Client: The target is holo-[acyl-carrier-protein] synthase: MIFNIGIDVVEVDRFKDMKRFDEFLKRVFTSCELEYIKQKRYNPETIAGYFAAKEAVAKALSTGVVFCFKDIEIQKGKTGCPMVKLYNRAEALCFELGIKNIVVSISHQKSVAVAVAIAEK

The starting minibinder is: GARLSEEDEEYVRELVEELRGFSPEVRRAVLRRVRRFAEALERLGEPAFPAFLFGAQSGRESRAVKSFFYGVSVLSAEVLRELIRRGERLQ

Here is the predicted structure of the unmutated complex.
Amino acid sequence: MIFNIGIDVVEVDRFKDMKRFDEFLKRVFTSCELEYIKQKRYNPETIAGYFAAKEAVAKALSTGVVFCFKDIEIQKGKTGCPMVKLYNRAEALCFELGIKNIVVSISHQKSVAVAVAIAEK
Amino acid sequence: GARLSEEDEEYVRELVEELRGFSPEVRRAVLRRVRRFAEALERLGEPAFPAFLFGAQSGRESRAVKSFFYGVSVLSAEVLRELIRRGERLQ
Repeated sequence: MIFNIGIDVVEVDRFKDMKRFDEFLKRVFTSCELEYIKQKRYNPETIAGYFAAKEAVAKALSTGVVFCFKDIEIQKGKTGCPMVKLYNRAEALCFELGIKNIVVSISHQKSVAVAVAIAEK
Repeated sequence: GARLSEEDEEYVRELVEELRGFSPEVRRAVLRRVRRFAEALERLGEPAFPAFLFGAQSGRESRAVKSFFYGVSVLSAEVLRELIRRGERLQ
């Protein structure tokens, strides 16, 4: 059963000349995500895609409960597809709501990244 | 308030100019969101998703407003409080 869906669109250019870029990355992304972003040489499309995915998942879990950027971690699966891992308040919320799985898909071009997240009961 | 570092001071000035460019109505809504973000940051110790700001889910949210919030995301709670103080003086 679908609990909810989240969609987000992020402009790639936002990450090409961003002020205080390193601070932004450290505040938003987990160490696991940063390692992957580093492997991709801080490619703006990669960063926009991961950020869009985190926001899409947050929207799919939106119930008025506030949780942190780092409570949602986007991981690279074996096939290269994105996977979602939750921590802390986001994890607890899923348990309380009976959400068993969250799937996410990311698509991007040079100008935008789009992410869709589906939370499943 | 607290004395800001030179980098924070310059950055806050830039964000205040972005706020000045908004209409009074938009500026009030944006400052309300910044206050909630700052409160969440103080409570949680880490930046929160602006989930309570998802009113622009269609993607029609002003580019200027969205860009402003990307800039807000790097600020400490102390610096955010100063931004709010200065922004409220524009009202």

Consultant: All structures and binding changes here are computational predictions, with no measurement to confirm them.

Client: Does F49A/Y70R in the binder leave binding intact?

Consultant: No, predicted binding is severely impaired. Binder F49 lies against target residues including A58, F67, F69 and I72, and Y70 against target R14 and F51. The variant cannot be placed reliably. Losing aromatic packing is a likely cause, though the two substitutions cannot be separated.

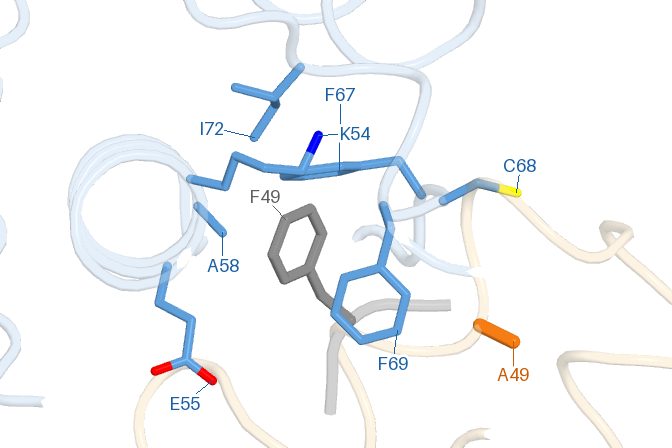
F49A overlaid on the earlier pose near target A58, F67 and F69, with the old side chain gray, the new one orange and target residues blue. These views use one predicted model apiece and draw its polar contacts as dashes; the discussion ignores those that don't recur across predictions.

Client: Determine whether binding rises after P50I.

Consultant: No, it is predicted to stay flat. Proline only grazes target F69, whereas isoleucine reaches V65, F67, C68 and F69. However, the pose shifts and binder L44 leaves target C68, so gains and losses may cancel.

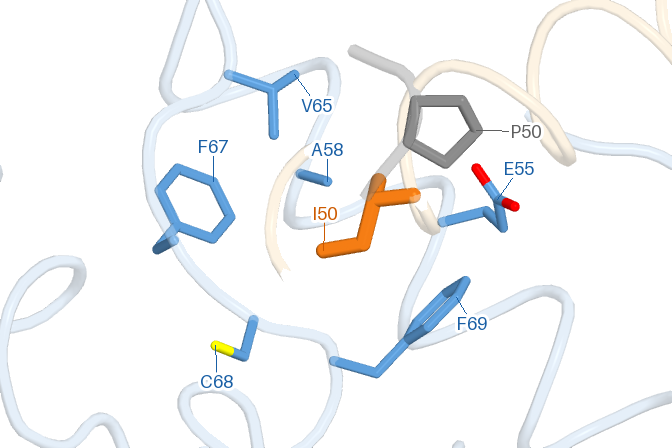
P50I beside target V65, F67, C68 and F69.

Client: Tell me whether G71D affects binding.

Consultant: It seems to: predicted binding improves. Glycine has no stable partner, while aspartate forms a salt bridge with target R14, which probably explains the gain. This variant becomes the parent sequence.

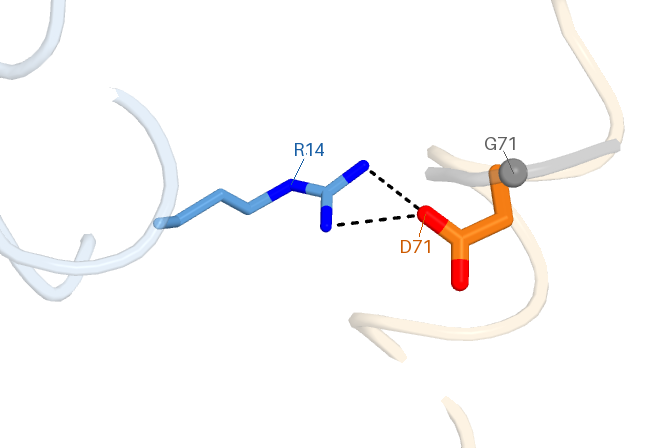
G71D beside target R14.

Client: How does P50M/Q57K alter recognition of the target?

Consultant: Modelled recognition improves. Methionine extends position 50's contact from target F69 to F67 and C68. Binder Q57 has no steady partner, but lysine pairs with target D8 and E55 and rests on V10, despite the target's positive K59 nearby. Hydrophobic packing and charge pairing may both help, and the pose also shifts. Both substitutions join the parent sequence.

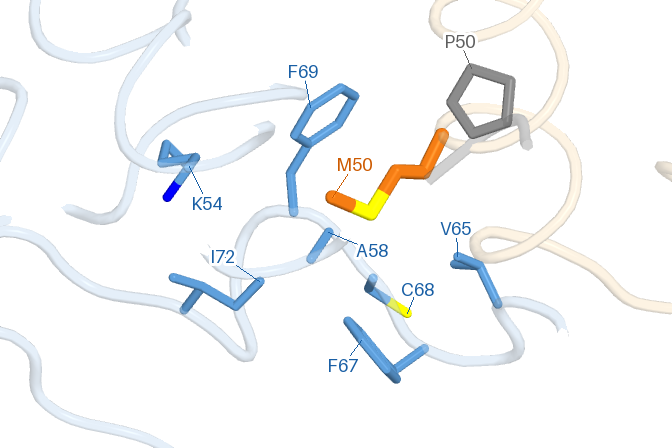
P50M beside target F67, C68 and F69.

Client: Up, down or flat: how does M50W/D71Y affect binding?

Consultant: Down, by prediction. Tryptophan keeps target F69 and reaches A58 but gives up F67 and C68. Binder D71 now lies against target K19, and tyrosine keeps that contact without the complementary charge. Either change could be responsible.

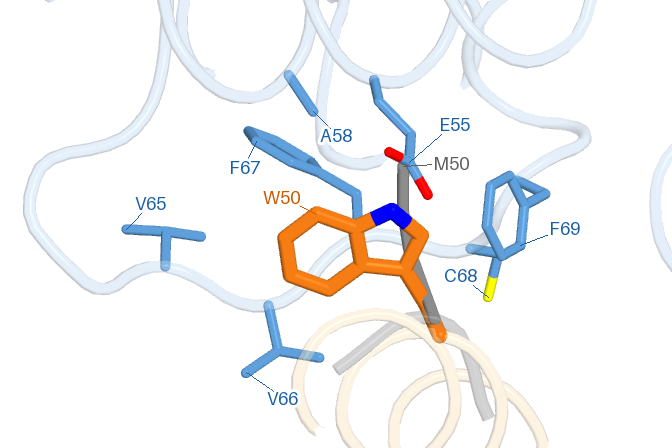
M50W among target A58, F67, C68 and F69.

Client: True or false: E14D would boost affinity.

Consultant: False; predicted affinity stays level. Both acids only brush target K19, so shortening the side chain seems to cost little.

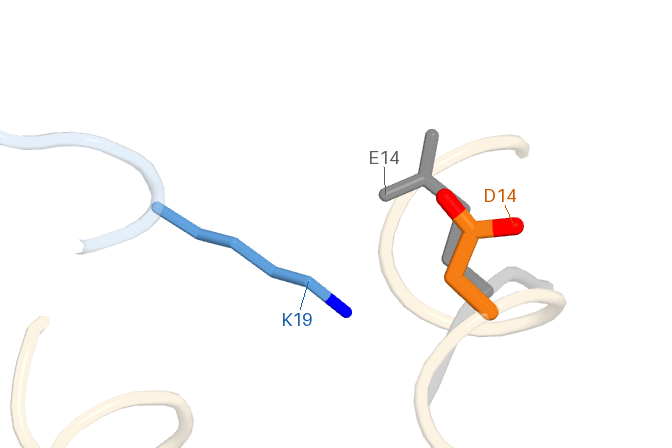
E14D beside target K19.

Client: Does Y11L/M50Y leave binding intact?

Consultant: No, it impairs modelled binding. Leucine retains Y11's contacts with target K19 and R20, while tyrosine at 50 trades target F67 and C68 for V66. As with tryptophan, a ring may fit less well than flexible methionine, but neither ring is tested alone.

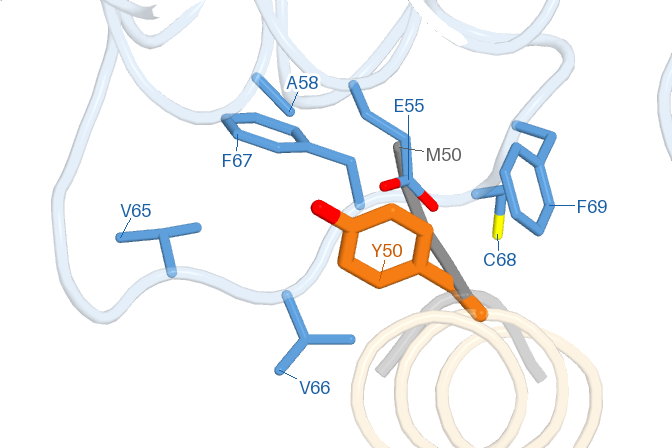
M50Y among target V66, F67, C68 and F69.

Client: Determine whether binding rises after E18D/S73E.

Consultant: No, it is predicted to fall sharply, and no dependable pose emerges. Binder E18 forms a salt bridge with target K19 that a shorter acid might miss. Binder S73 just skims target F24 and R27, where glutamate may be too large. Both explanations are tentative.

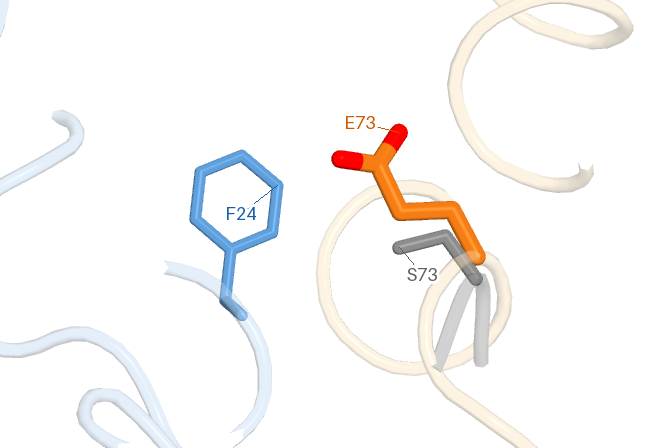
S73E overlaid on the earlier pose beside target F24.

Client: Tell me whether F49M/Y70R affects binding.

Consultant: It seems to: computed binding weakens greatly. In the current pose, binder F49 nestles among target F24, R27, V28 and F69, and methionine loses V28. Binder Y70 covers target R14, M18 and F24; arginine keeps M18 and hydrogen-bonds to R14's backbone but loses F24. This again suggests that one or both rings matter.

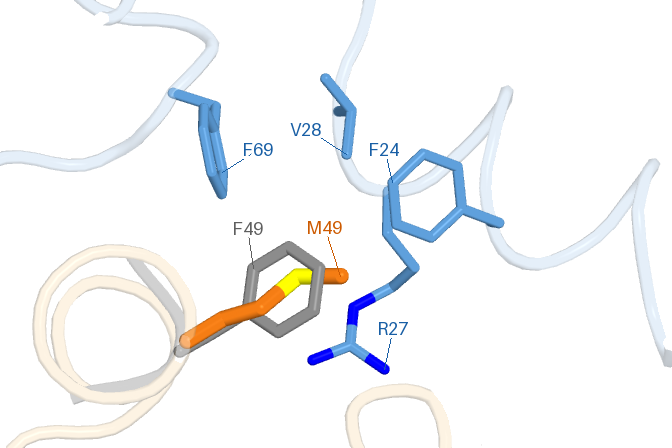
F49M among target F24, R27, V28 and F69.

Client: How does E7D alter recognition?

Consultant: Predicted recognition is unchanged. Either residue hydrogen-bonds to target R20 through its own backbone, so side-chain length probably matters little.

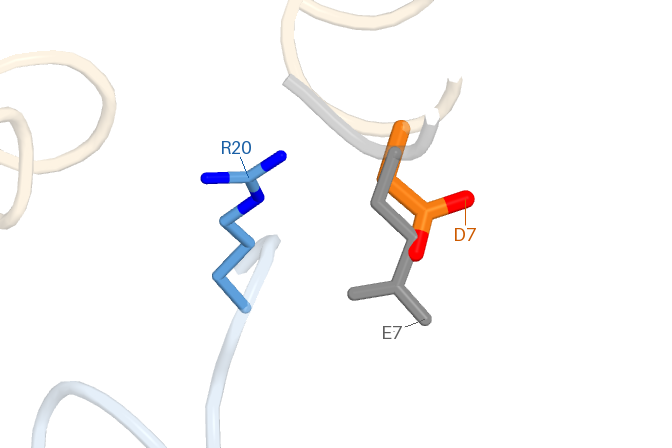
E7D beside target R20.

Client: Up, down or flat: what does E7N/K57H do to binding?

Consultant: Flat, in the prediction. Asparagine keeps the backbone bond to target R20. Histidine gives up lysine's salt bridges but hydrogen-bonds to target D8 and the V9 backbone, and no longer sets a like charge near K59, which may compensate. The parent sequence keeps E7 and K57.

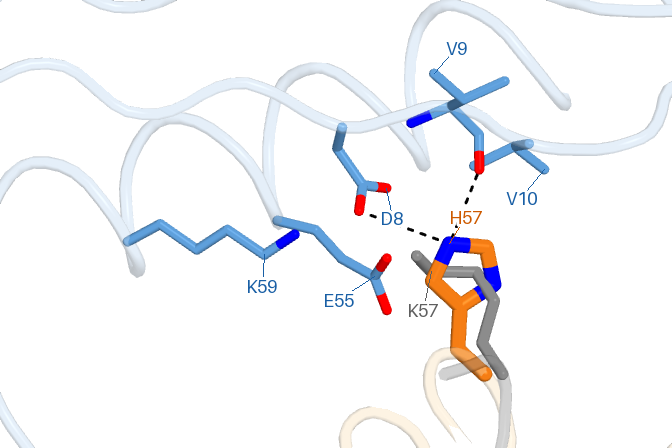
K57H among target D8, V9, V10, E55 and K59.

Client: True or false: E14Q would boost affinity.

Consultant: False; computed affinity stays level. Glutamine, like glutamate, makes only glancing contact with target K19, so this charge appears dispensable.

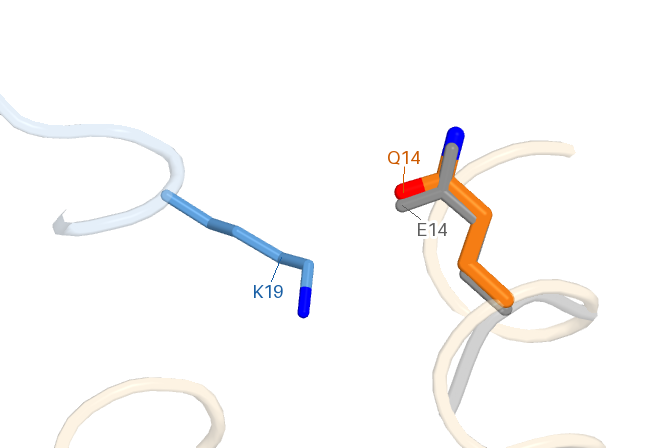
E14Q beside target K19.

Client: Does S67D/A77P leave binding intact?

Consultant: Yes, and it is predicted to improve it. Serine hardly reaches target R14, whereas aspartate forms a salt bridge with it. Binder position 77 has no stable target contact as alanine or proline. The bridge is the more visible explanation, but proline could help by stiffening the backbone. Both enter the parent sequence.

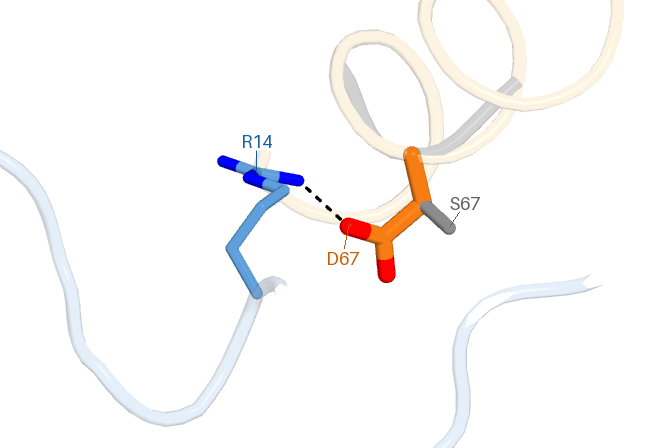
S67D beside target R14.

Client: Determine whether binding rises after Y11F.

Consultant: No, predicted binding falls. Both rings lie against target K19 and R20, so local contacts don't explain the hydroxyl's value. Elsewhere, binder K57 loses target V10 and binder Y70 loses target M18, perhaps reflecting a subtle change in fit.

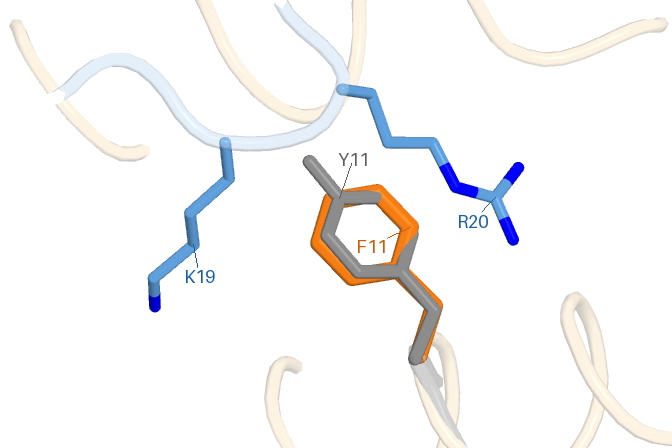
Y11F beside target K19 and R20.

Client: Tell me whether F54Q/Y70T affects binding.

Consultant: It seems to: modelled binding weakens. Glutamine preserves F54's contact with target E55. Threonine still touches target M18 and F24, but replaces the ring's packing against R14 with a hydrogen bond, and binder D67 loses its bridge to that arginine. Disruption there is a plausible cause, though F54Q may contribute.

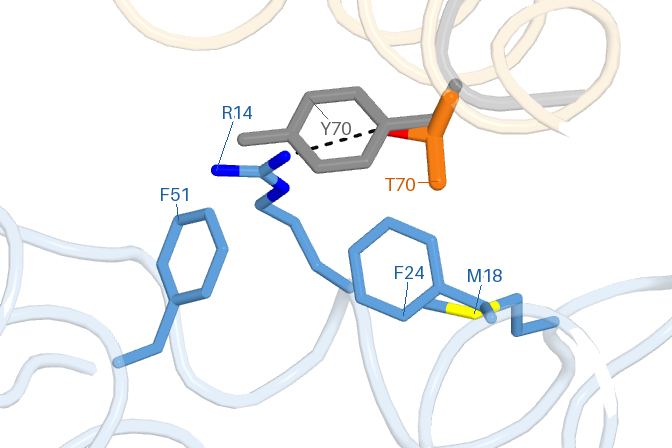
Y70T among target R14, M18, F24 and F51.

Client: How does F54Y alter recognition?

Consultant: Recognition is expected to be unchanged. The ring's contact moves from target E55 to K59, apparently an even exchange on this polar surface.

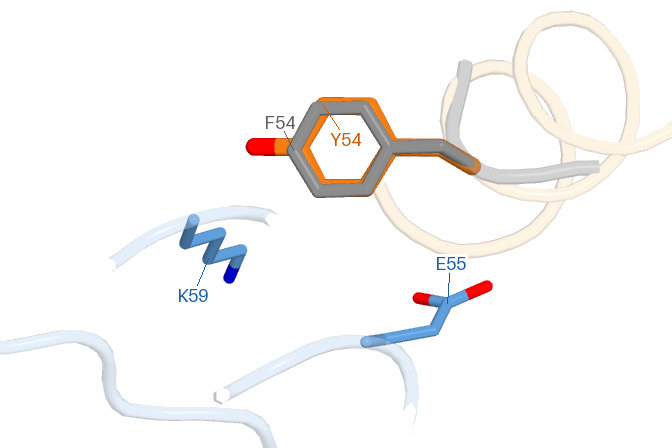
F54Y beside target E55 and K59.

Client: Up, down or flat: how does F49E/L53V affect binding?

Consultant: Far down, by prediction. The pose shifts, and glutamate leaves F49's site around target F24, V28 and F69, ending up near the negative E55. Binder L53 touches target F24, F51 and F69, while the shorter valine has no steady contact. Together they probably dismantle the hydrophobic centre of the interface.

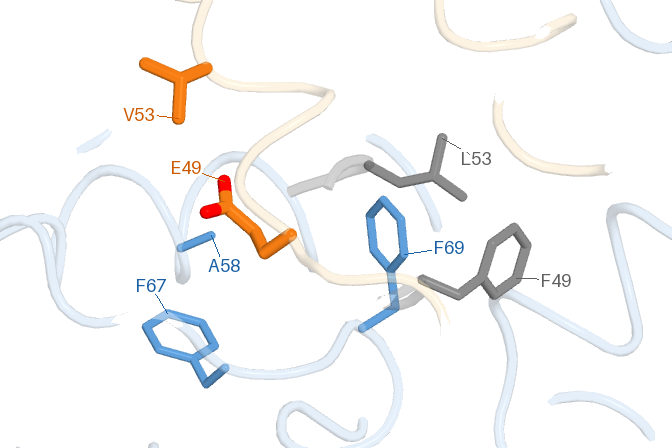
F49E/L53V near target A58, F67 and F69, with the old binder overlaid on the new pose.

Client: True or false: D71E would boost affinity.

Consultant: False; predicted affinity stays level. Both acids rest against target K19 and form a salt bridge with it, suggesting that either length serves. The parent sequence keeps D71.

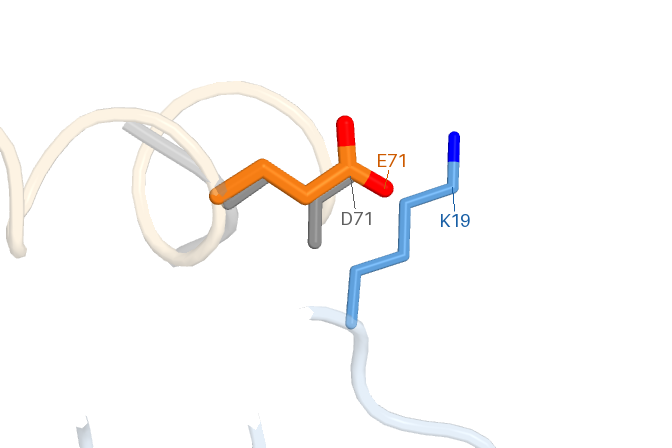
D71E beside target K19.

Client: Does D8Q/P47F leave binding intact?

Consultant: No, predicted binding is badly impaired. Binder D8 forms a salt bridge with target R20, while glutamine finds no lasting partner. Phenylalanine keeps proline's contacts with target V66, F67 and C68 and adds target R89, but the binder's backbone bonds to target R20 and R27 disappear. The lost charge, the lost proline rigidity or both could be responsible.

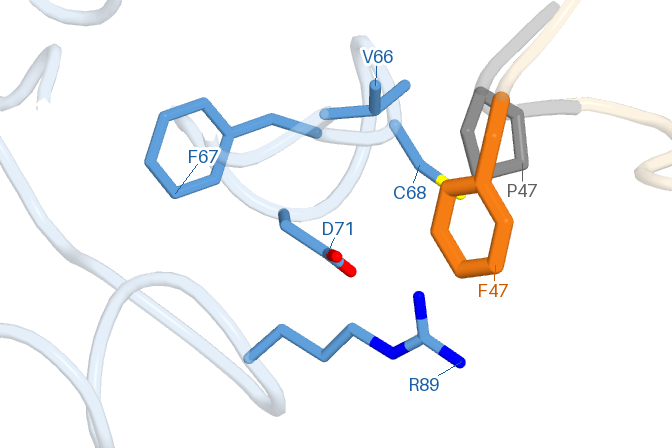
P47F among target V66, F67, C68 and R89.

Client: Which design comes out best overall?

Consultant: The one carrying P50M/Q57K/S67D/G71D/A77P, which has a confidently modelled interface and is predicted to bind far better than the start: GARLSEEDEEYVRELVEELRGFSPEVRRAVLRRVRRFAEALERLGEPAFMAFLFGAKSGRESRAVKDFFYDVSVLSPEVLRELIRRGERLQ

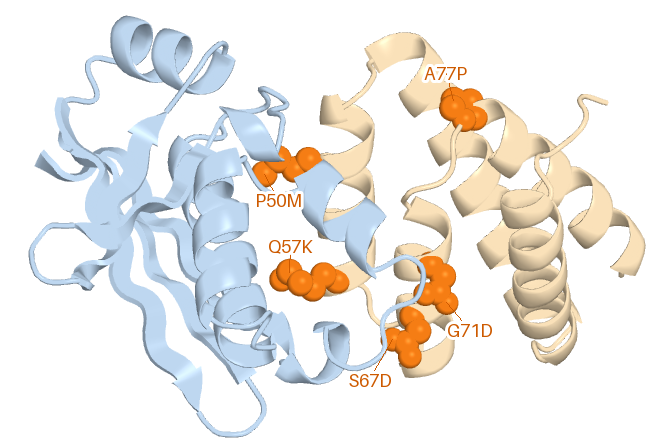
The final complex, with the target pale blue, the binder pale orange and side chains that differ from the start as orange spheres.

Client: What does this target want from a binder?

Consultant: The predictions favor a hydrophobic centre, with binder F49 and L53 against the target's F24 and F69, flexible M50 along target F67 to F69, and aromatic Y70 across target R14, M18 and F24. Tyrosine at binder position 11, against target K19 and R20, is preferred to phenylalanine.

Around that centre they favor complementary charges: acids at binder 67 for target R14, at 18 and 71 for target K19, at 8 for target R20 and at 46 for target R27. Binder 57 suits lysine or a hydrogen-bonding histidine facing target D8 and E55. Conservative substitutions at binder 7, 14, 54 and 71 are tolerated without predicted gain.

They disfavor variants that replace the binder's rings at 49 and 70, shorten 18 or 53, put bulky rings at 47 or 50, neutralize 8 or place glutamate at 73. Those warnings all come from paired substitutions, so each position's own share remains uncertain.